Student: What part of the target does this binder cover?

Tutor: A patch of helices and loops that mixes acidic, polar and hydrophobic side chains, on a Deinococcus protein with a uracil-DNA glycosylase-like domain. The binder is a nanobody. Every structure and every gain or loss in binding is computed, with no measurement to confirm it.

Student: I number each chain sequentially, without an antibody scheme.

The target is: METRALKSEAVRQARLGQVSAPHVEPLNRWVEEQSGEGRWLPYFDPADGGLSARVLLLLESPGPAVSRTRFASMDNPDGTAENLRCLLHLSGLRRADVALWNAVPWQMSEGGVVSPRPAQYAEAAPLTRQVLEQMPHLRVVVLVGRHAERAWPLVGSPLPTLACPHPSPQNFVSRREAAVRALGALVEARKMLSGQEKGATPLPEK

The starting binder, our first parent sequence, is: QVQLVESGGGLVQAGGSLRLSCAASGSISSKARRGWYRQAPGKQRELVAAINGRGSTYYADSVKGRFTLSRDNAKNTVYLQMNSLKPEDTAVYYCNVLRGKTYWGQGTQVTVSS

The predicted pose of the binder on its target:
Amino acid sequence: METRALKSEAVRQARLGQVSAPHVEPLNRWVEEQSGEGRWLPYFDPADGGLSARVLLLLESPGPAVSRTRFASMDNPDGTAENLRCLLHLSGLRRADVALWNAVPWQMSEGGVVSPRPAQYAEAAPLTRQVLEQMPHLRVVVLVGRHAERAWPLVGSPLPTLACPHPSPQNFVSRREAAVRALGALVEARKMLSGQEKGATPLPEK
Amino acid sequence: QVQLVESGGGLVQAGGSLRLSCAASGSISSKARRGWYRQAPGKQRELVAAINGRGSTYYADSVKGRFTLSRDNAKNTVYLQMNSLKPEDTAVYYCNVLRGKTYWGQGTQVTVSS
Repeated sequence: METRALKSEAVRQARLGQVSAPHVEPLNRWVEEQSGEGRWLPYFDPADGGLSARVLLLLESPGPAVSRTRFASMDNPDGTAENLRCLLHLSGLRRADVALWNAVPWQMSEGGVVSPRPAQYAEAAPLTRQVLEQMPHLRVVVLVGRHAERAWPLVGSPLPTLACPHPSPQNFVSRREAAVRALGALVEARKMLSGQEKGATPLPEK
Repeated sequence: QVQLVESGGGLVQAGGSLRLSCAASGSISSKARRGWYRQAPGKQRELVAAINGRGSTYYADSVKGRFTLSRDNAKNTVYLQMNSLKPEDTAVYYCNVLRGKTYWGQGTQVTVSS
């Protein structure tokens, strides 16, 4: 299993060509519509499930590598993304079943990461609602870290949620049980998919 | 707001040459990342050539030695010189620029007849 694949400039450039792939194209068109020069959203990663995703992994805000990579991605060259990629693998969840997003999704032009203020969570909640509206196959949202947990009520979605400790290397060092709990949350999300493997049932006519 | 306009596409016989241009409206940094991508019918868009913020160029294996990317910062324009064209190079060619958000052009058709 490869981690930090978006460390490579060639990989980043190639993946940019894939932002229009059918499973991500409507999401990434929406990303471009929400983005401007001073504040922009990362793309959904074509390596993940896109419109077909059944699990949403919701973190707080984009990490520092996103200015360079342009993606909300477990392939980003940072320790949180690497740990999450490894936990996903160990859980048995496939990338085709997941999507990654952020409660406050924007990146500033000069790329520094600053913890969001409370007003920004409120400002961003409608964007999360629009993401959820475009992803009809979601069964569960995994809230990754306490900031994502605090942001979720502002979204107002009825989707079931699971809490997952933040998978930063520092959190895993300082709280030894965090990695086990994070894996447990992802395994639980996987189990929820097993109960409904037939896919969506069409709505009854009339 | 940045708009990109591709030009220079057209119909050419195999073995021929074309030079694509991508002019950007608005001020962009000489360090902005620029790329050329192409999409054939029924296929996904793929990288052809790119230049990063440090000036390093990258080429897809299928075009190395035949295509050359260059940049004219005074005109906010990147060029793709395409030599020894093959029917497999037939596609719509798009340019992009990363400036805050990513901007894409609307594309220019290149058709290479055998």

The first step puts glutamine in place of Arg99, a CDR3 residue that forms a salt bridge with target Glu37. What happens?

Tutor: It ranks worse. Glutamine only grazes Glu37, and a neutral amide probably cannot replace the charge pairing.

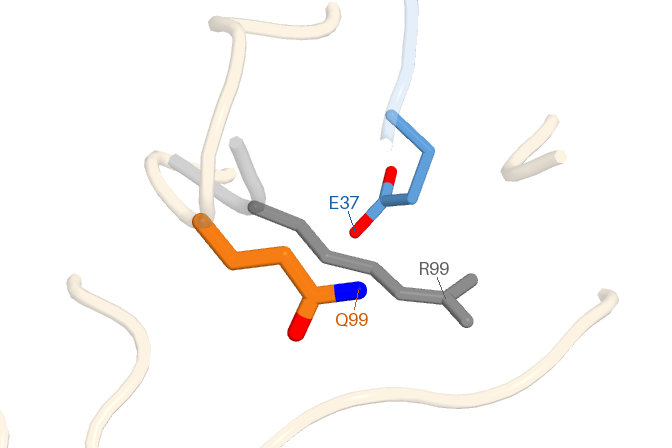
Glutamine in place of Arg99 near target Glu37, with the old side chain gray, the new one orange and the target blue. These views use one predicted model apiece and draw its polar contacts as dashes; the text counts only contacts that most of the models share.

Student: What about leucine in place of Asn52, histidine in place of Arg99 and leucine in place of Lys101? Asn52 touches target Glu9, while Lys101 hydrogen-bonds to the target's Glu32 backbone and lies against Ser35 and Gly36.

Tutor: The trio ranks worse. The binder docks differently, with Leu52 on target Ala179 and Val180, His99 without a stable partner and Leu101 brushing target Met1. Losing two positive charges may release the acidic patch.

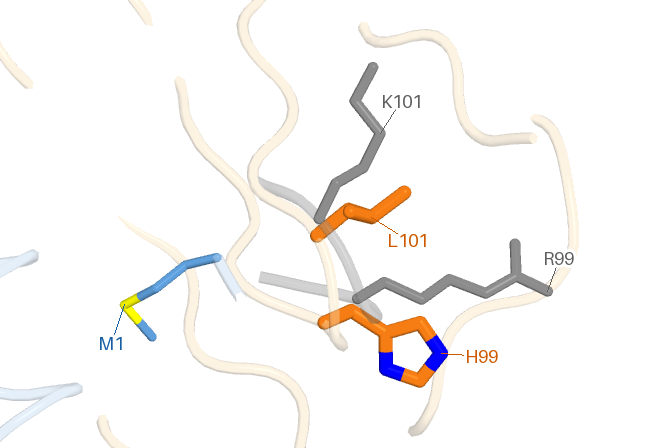
Leucine in place of Lys101 and histidine in place of Arg99, with the old binder overlaid on the new pose near target Met1.

Student: And histidine in place of Arg33? This CDR1 arginine rests on target Arg68 and hydrogen-bonds to its backbone, close to the target's like-charged Arg12 and Arg70.

Tutor: That ranks far worse, and no reliable pose emerges. Arginine's reach and hydrogen bonding may outweigh the repulsion.

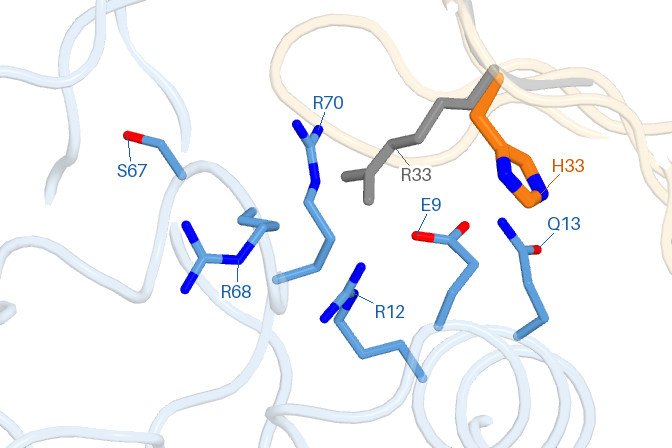
Histidine in place of Arg33, overlaid on the parent pose near target Arg12, Arg68 and Arg70.

Student: Next come arginine in place of Leu98 and isoleucine in place of both Arg99 and Thr102. Leu98 lies against target Leu16 and Arg70, and Thr102 against target Tyr43.

Tutor: The design ranks far worse and cannot be placed with confidence. A positive charge beside target Arg70 and the lost salt bridge are both plausible causes.

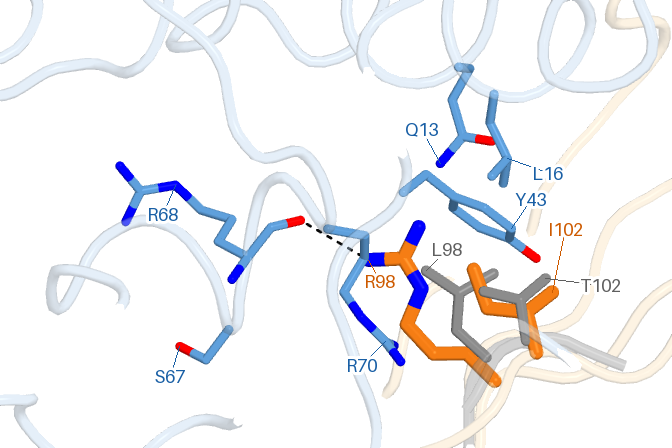
Arginine in place of Leu98 and isoleucine in place of Thr102, near target Leu16, Tyr43 and Arg70.

Student: How about phenylalanine in place of Tyr58, which touches target Glu9, with methionine in place of Leu98 and isoleucine in place of Arg99?

Tutor: This ranks far worse. Phe58 meets target Ala10 and Gln13, and Met98 keeps leucine's partners, but Ile99 holds nothing steadily. Binder Arg33, Thr102 and Trp104 also lose packing. The missing salt bridge likely contributes.

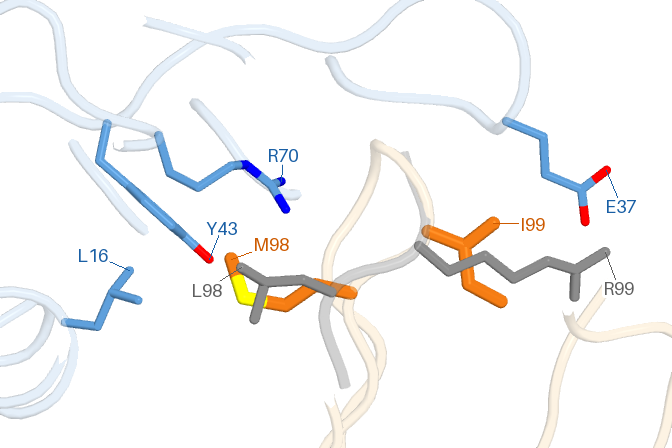
Methionine in place of Leu98 and isoleucine in place of Arg99, near target Leu16, Glu37 and Arg70.

Student: Take aspartate in place of both Gly100 and Tyr103, with arginine in place of Lys101. Gly100's backbone hydrogen-bonds to target Arg70, and Tyr103 skims target Glu37.

Tutor: Together they rank far worse, leaving the pose uncertain. Two new acids may be repelled by the target's glutamates.

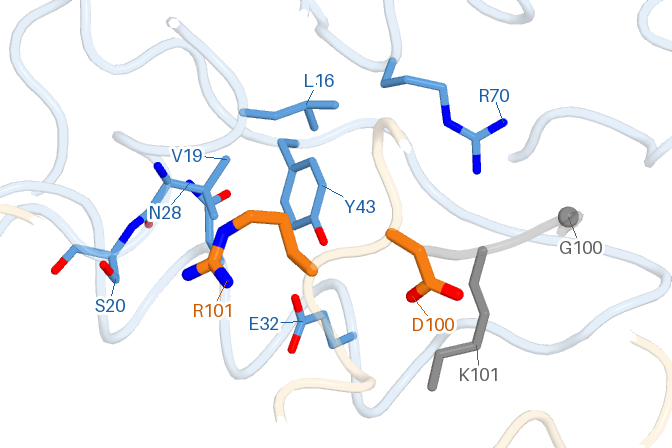
Arginine in place of Lys101 and aspartate in place of Gly100, overlaid on the parent pose near target Glu32 and Arg70.

Student: What does asparagine in place of Arg99, target Glu37's partner, do?

Tutor: It ranks far worse, with no dependable pose. Asparagine presumably lacks both the reach and the charge.

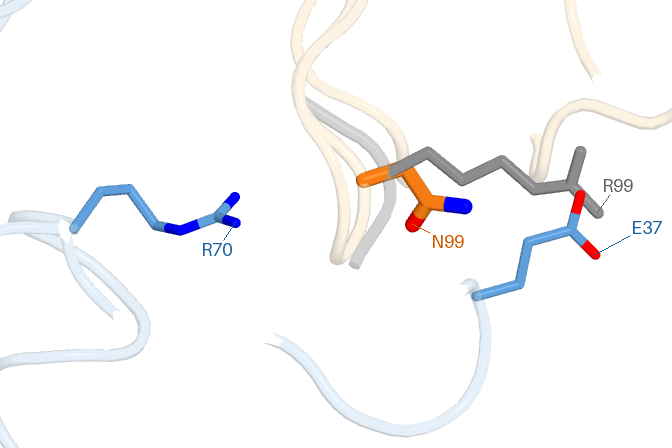
Asparagine in place of Arg99, near target Glu37 and Arg70.

Student: And serine in place of Arg99, at that same salt bridge?

Tutor: Serine ranks worse. It hardly reaches target Glu37, and binder Arg33 stops resting on target Arg68. Again, the charge pair seems to matter.

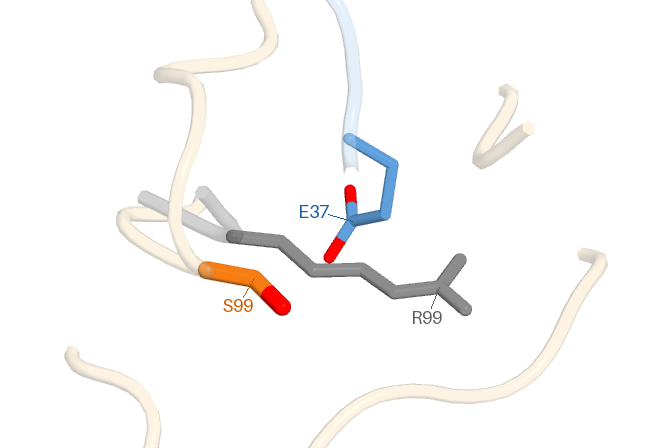
Serine in place of Arg99, near target Glu37.

Student: What if the only substitution is aspartate in place of Gly100, whose backbone bonds to target Arg70?

Tutor: That ranks far worse, and no convincing pose is found. The loop may need glycine's flexibility, or target Glu37 may repel the acid.

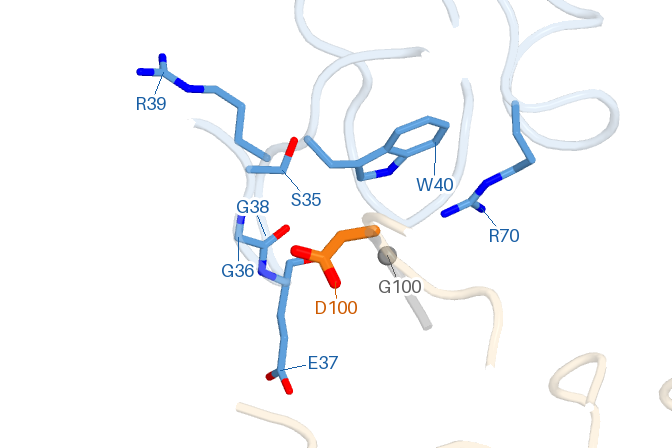
Aspartate in place of Gly100, overlaid on the parent pose near target Glu37 and Arg70.

Student: Now serine in place of Tyr58, asparagine in place of Thr102 and isoleucine in place of Tyr103? The originals meet target Glu9, Tyr43 and, faintly, Glu37.

Tutor: The set ranks far worse. Without a trustworthy pose, contacts cannot tell us why.

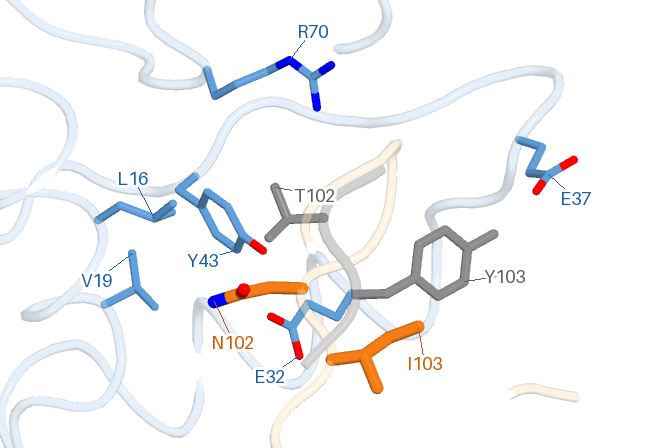
Asparagine in place of Thr102 and isoleucine in place of Tyr103, near target Glu37 and Tyr43.

Student: Then arginine in place of Lys101, methionine in place of Thr102 and tryptophan in place of Tyr103? That stretch faces target Glu32, Ser35 to Glu37, and Tyr43.

Tutor: It ranks better and becomes the parent sequence. Arg101 keeps the bond to target Glu32's backbone and adds a salt bridge to its side chain. Met102 lies against target Leu16 and Val19, its backbone bonding to target Tyr43, while Trp103 makes only light contact. Binder Arg33 moves from target Arg68 to Gln13 and Leu16. The added charge pair and packing may both help, but neither is isolated.

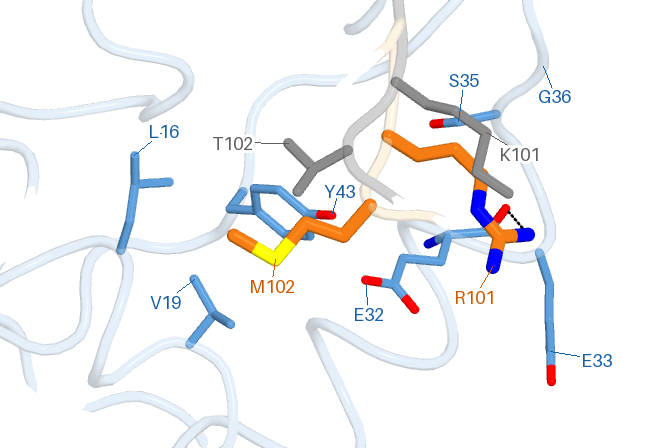
Arginine in place of Lys101 and methionine in place of Thr102, near target Leu16, Val19, Glu32 and Tyr43.

Student: What follows from proline in place of Arg33, aspartate in place of Gly100 and phenylalanine in place of Trp103? Arg33 now touches target Gln13 and Leu16, Gly100 bonds to target Arg70, and Trp103 brushes target Gly36 and Glu37.

Tutor: The result ranks worse. The pose shifts, Asp100 settles against target Gly36, Glu37 and Trp40, and neither Pro33 nor Phe103 keeps a stable contact. Losing the hydrogen bonds of Arg33 and Gly100 may be the cost.

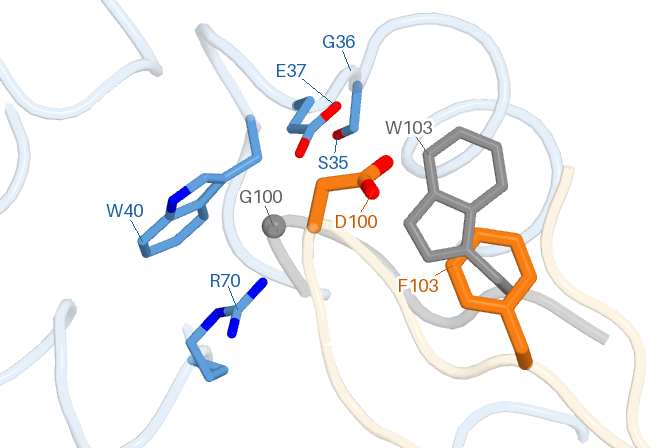
Aspartate in place of Gly100 and phenylalanine in place of Trp103, near target Gly36, Glu37 and Trp40.

Student: And isoleucine in place of Leu98, which touches target Leu16 and Arg70?

Tutor: It ranks worse. Isoleucine keeps only Arg70, and binder Arg33 leaves target Gln13 and Leu16. Branching nearer the backbone probably fits less well here.

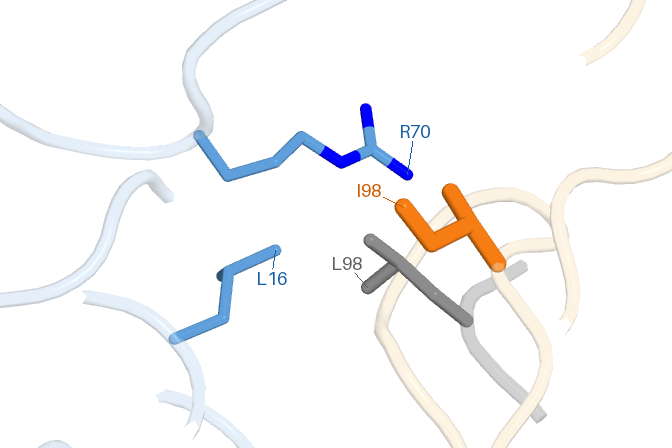
Isoleucine in place of Leu98, near target Leu16 and Arg70.

Student: What about valine in place of Met102, which contacts target Leu16, Val19 and Tyr43?

Tutor: Valine ranks better and is carried forward. It rests on target Tyr43 alone. Binder Tyr37 gains a hydrogen bond to target Gln13's backbone, and binder Arg33 returns to target Arg68. A compact nonpolar group may seat the loop better, though the contacts do not clearly explain the gain.

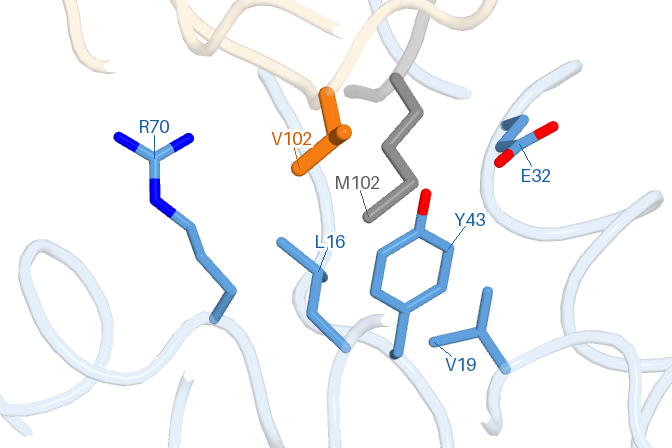
Valine in place of Met102, near target Leu16, Val19 and Tyr43.

Student: The next step has aspartate in place of Asn96, lysine in place of Gly100 and asparagine in place of Arg101. Asn96 has no regular target partner, Gly100 bonds to target Arg70, and Arg101 holds target Glu32, Ser35 and Gly36.

Tutor: This combination ranks far worse, with its placement unresolved. Removing both the glycine and the salt bridge to target Glu32 could explain that.

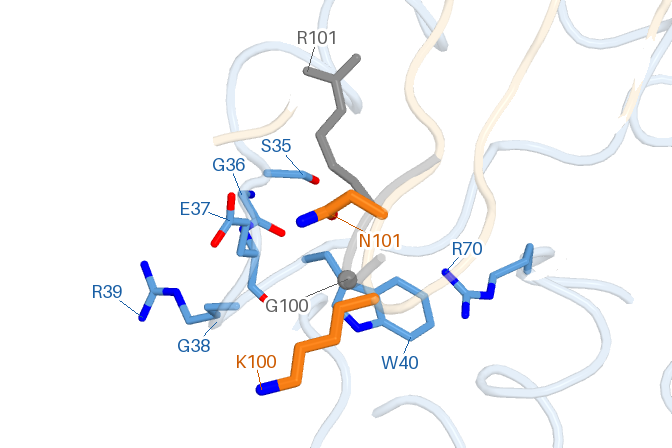
Asparagine in place of Arg101 and lysine in place of Gly100, overlaid on the parent pose near target Gly36 and Arg70.

Student: How does leucine in place of Tyr58, against target Glu9, fare?

Tutor: It ranks better and joins the parent sequence. Leucine keeps Glu9 and adds target Ala10 and Gln13, so it probably fits this helix more snugly.

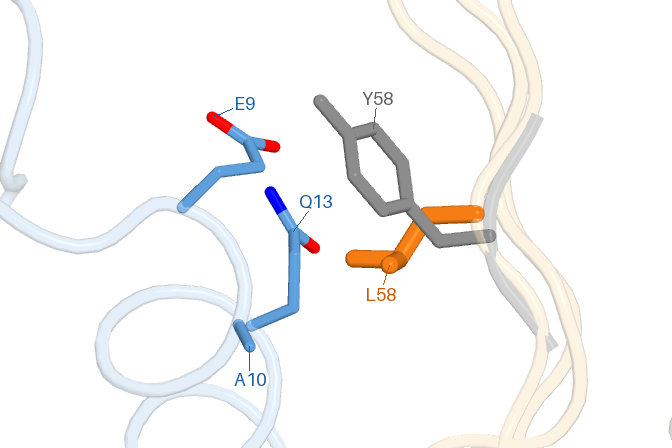
Leucine in place of Tyr58, near target Glu9, Ala10 and Gln13.

Student: And serine in place of Gly53, which has no lasting contact with the target?

Tutor: The rank is about the same, so the parent sequence stays. Serine finds no partner either, which is likely why.

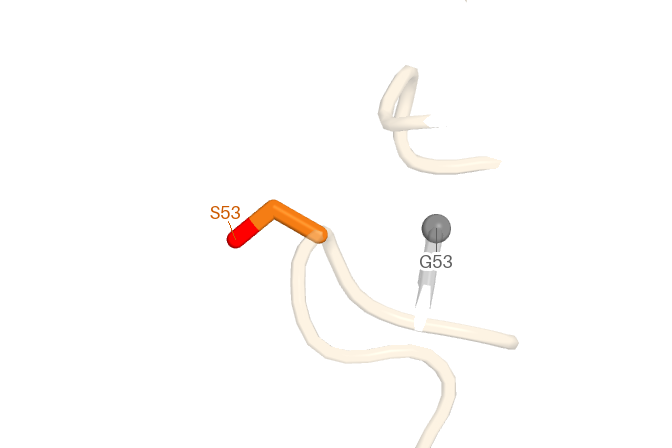
Serine in place of Gly53, with no target residue close enough to draw.

Student: Which design is best overall?

Tutor: The one carrying Leu58, Arg101, Val102 and Trp103. It ranks far better than the start, with a confidently predicted interface.

Its sequence is: QVQLVESGGGLVQAGGSLRLSCAASGSISSKARRGWYRQAPGKQRELVAAINGRGSTLYADSVKGRFTLSRDNAKNTVYLQMNSLKPEDTAVYYCNVLRGRVWWGQGTQVTVSS

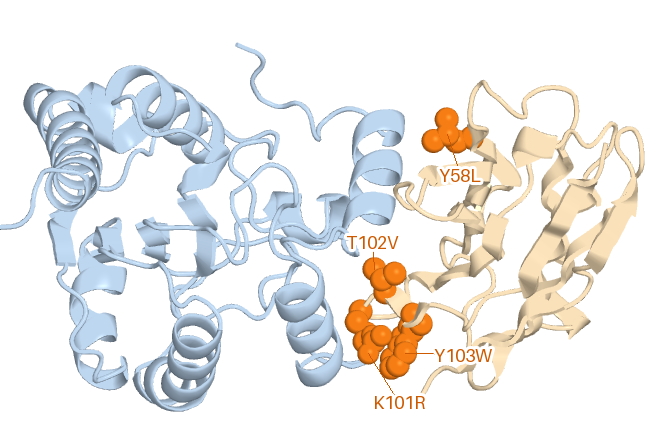
The final complex, with the target pale blue, the binder pale orange and side chains changed from the start as orange spheres.

Student: So what does this target want from a binder?

Tutor: The predictions favor long, positive side chains facing its acids: binder Arg99 for target Glu37 and Arg101 for target Glu32, though Arg101's benefit is never isolated. Between them they favor glycine, whose backbone bonds to target Arg70.

Nonpolar shape seems to matter too, with leucine at 58 against the helix, leucine at 98 beside target Arg70 and valine at 102 on target Tyr43. Trp103 ends up against target Gly36 and Glu37. The framework's Tyr37 and Trp104, never varied, cover target Leu16 and supply hydrogen bonds to target Gln13, Glu32 and Tyr43.

The predictions argue against neutral replacements for Arg99, aspartate at 100, isoleucine at 98 and histidine in place of Arg33, even though that arginine starts out among like charges.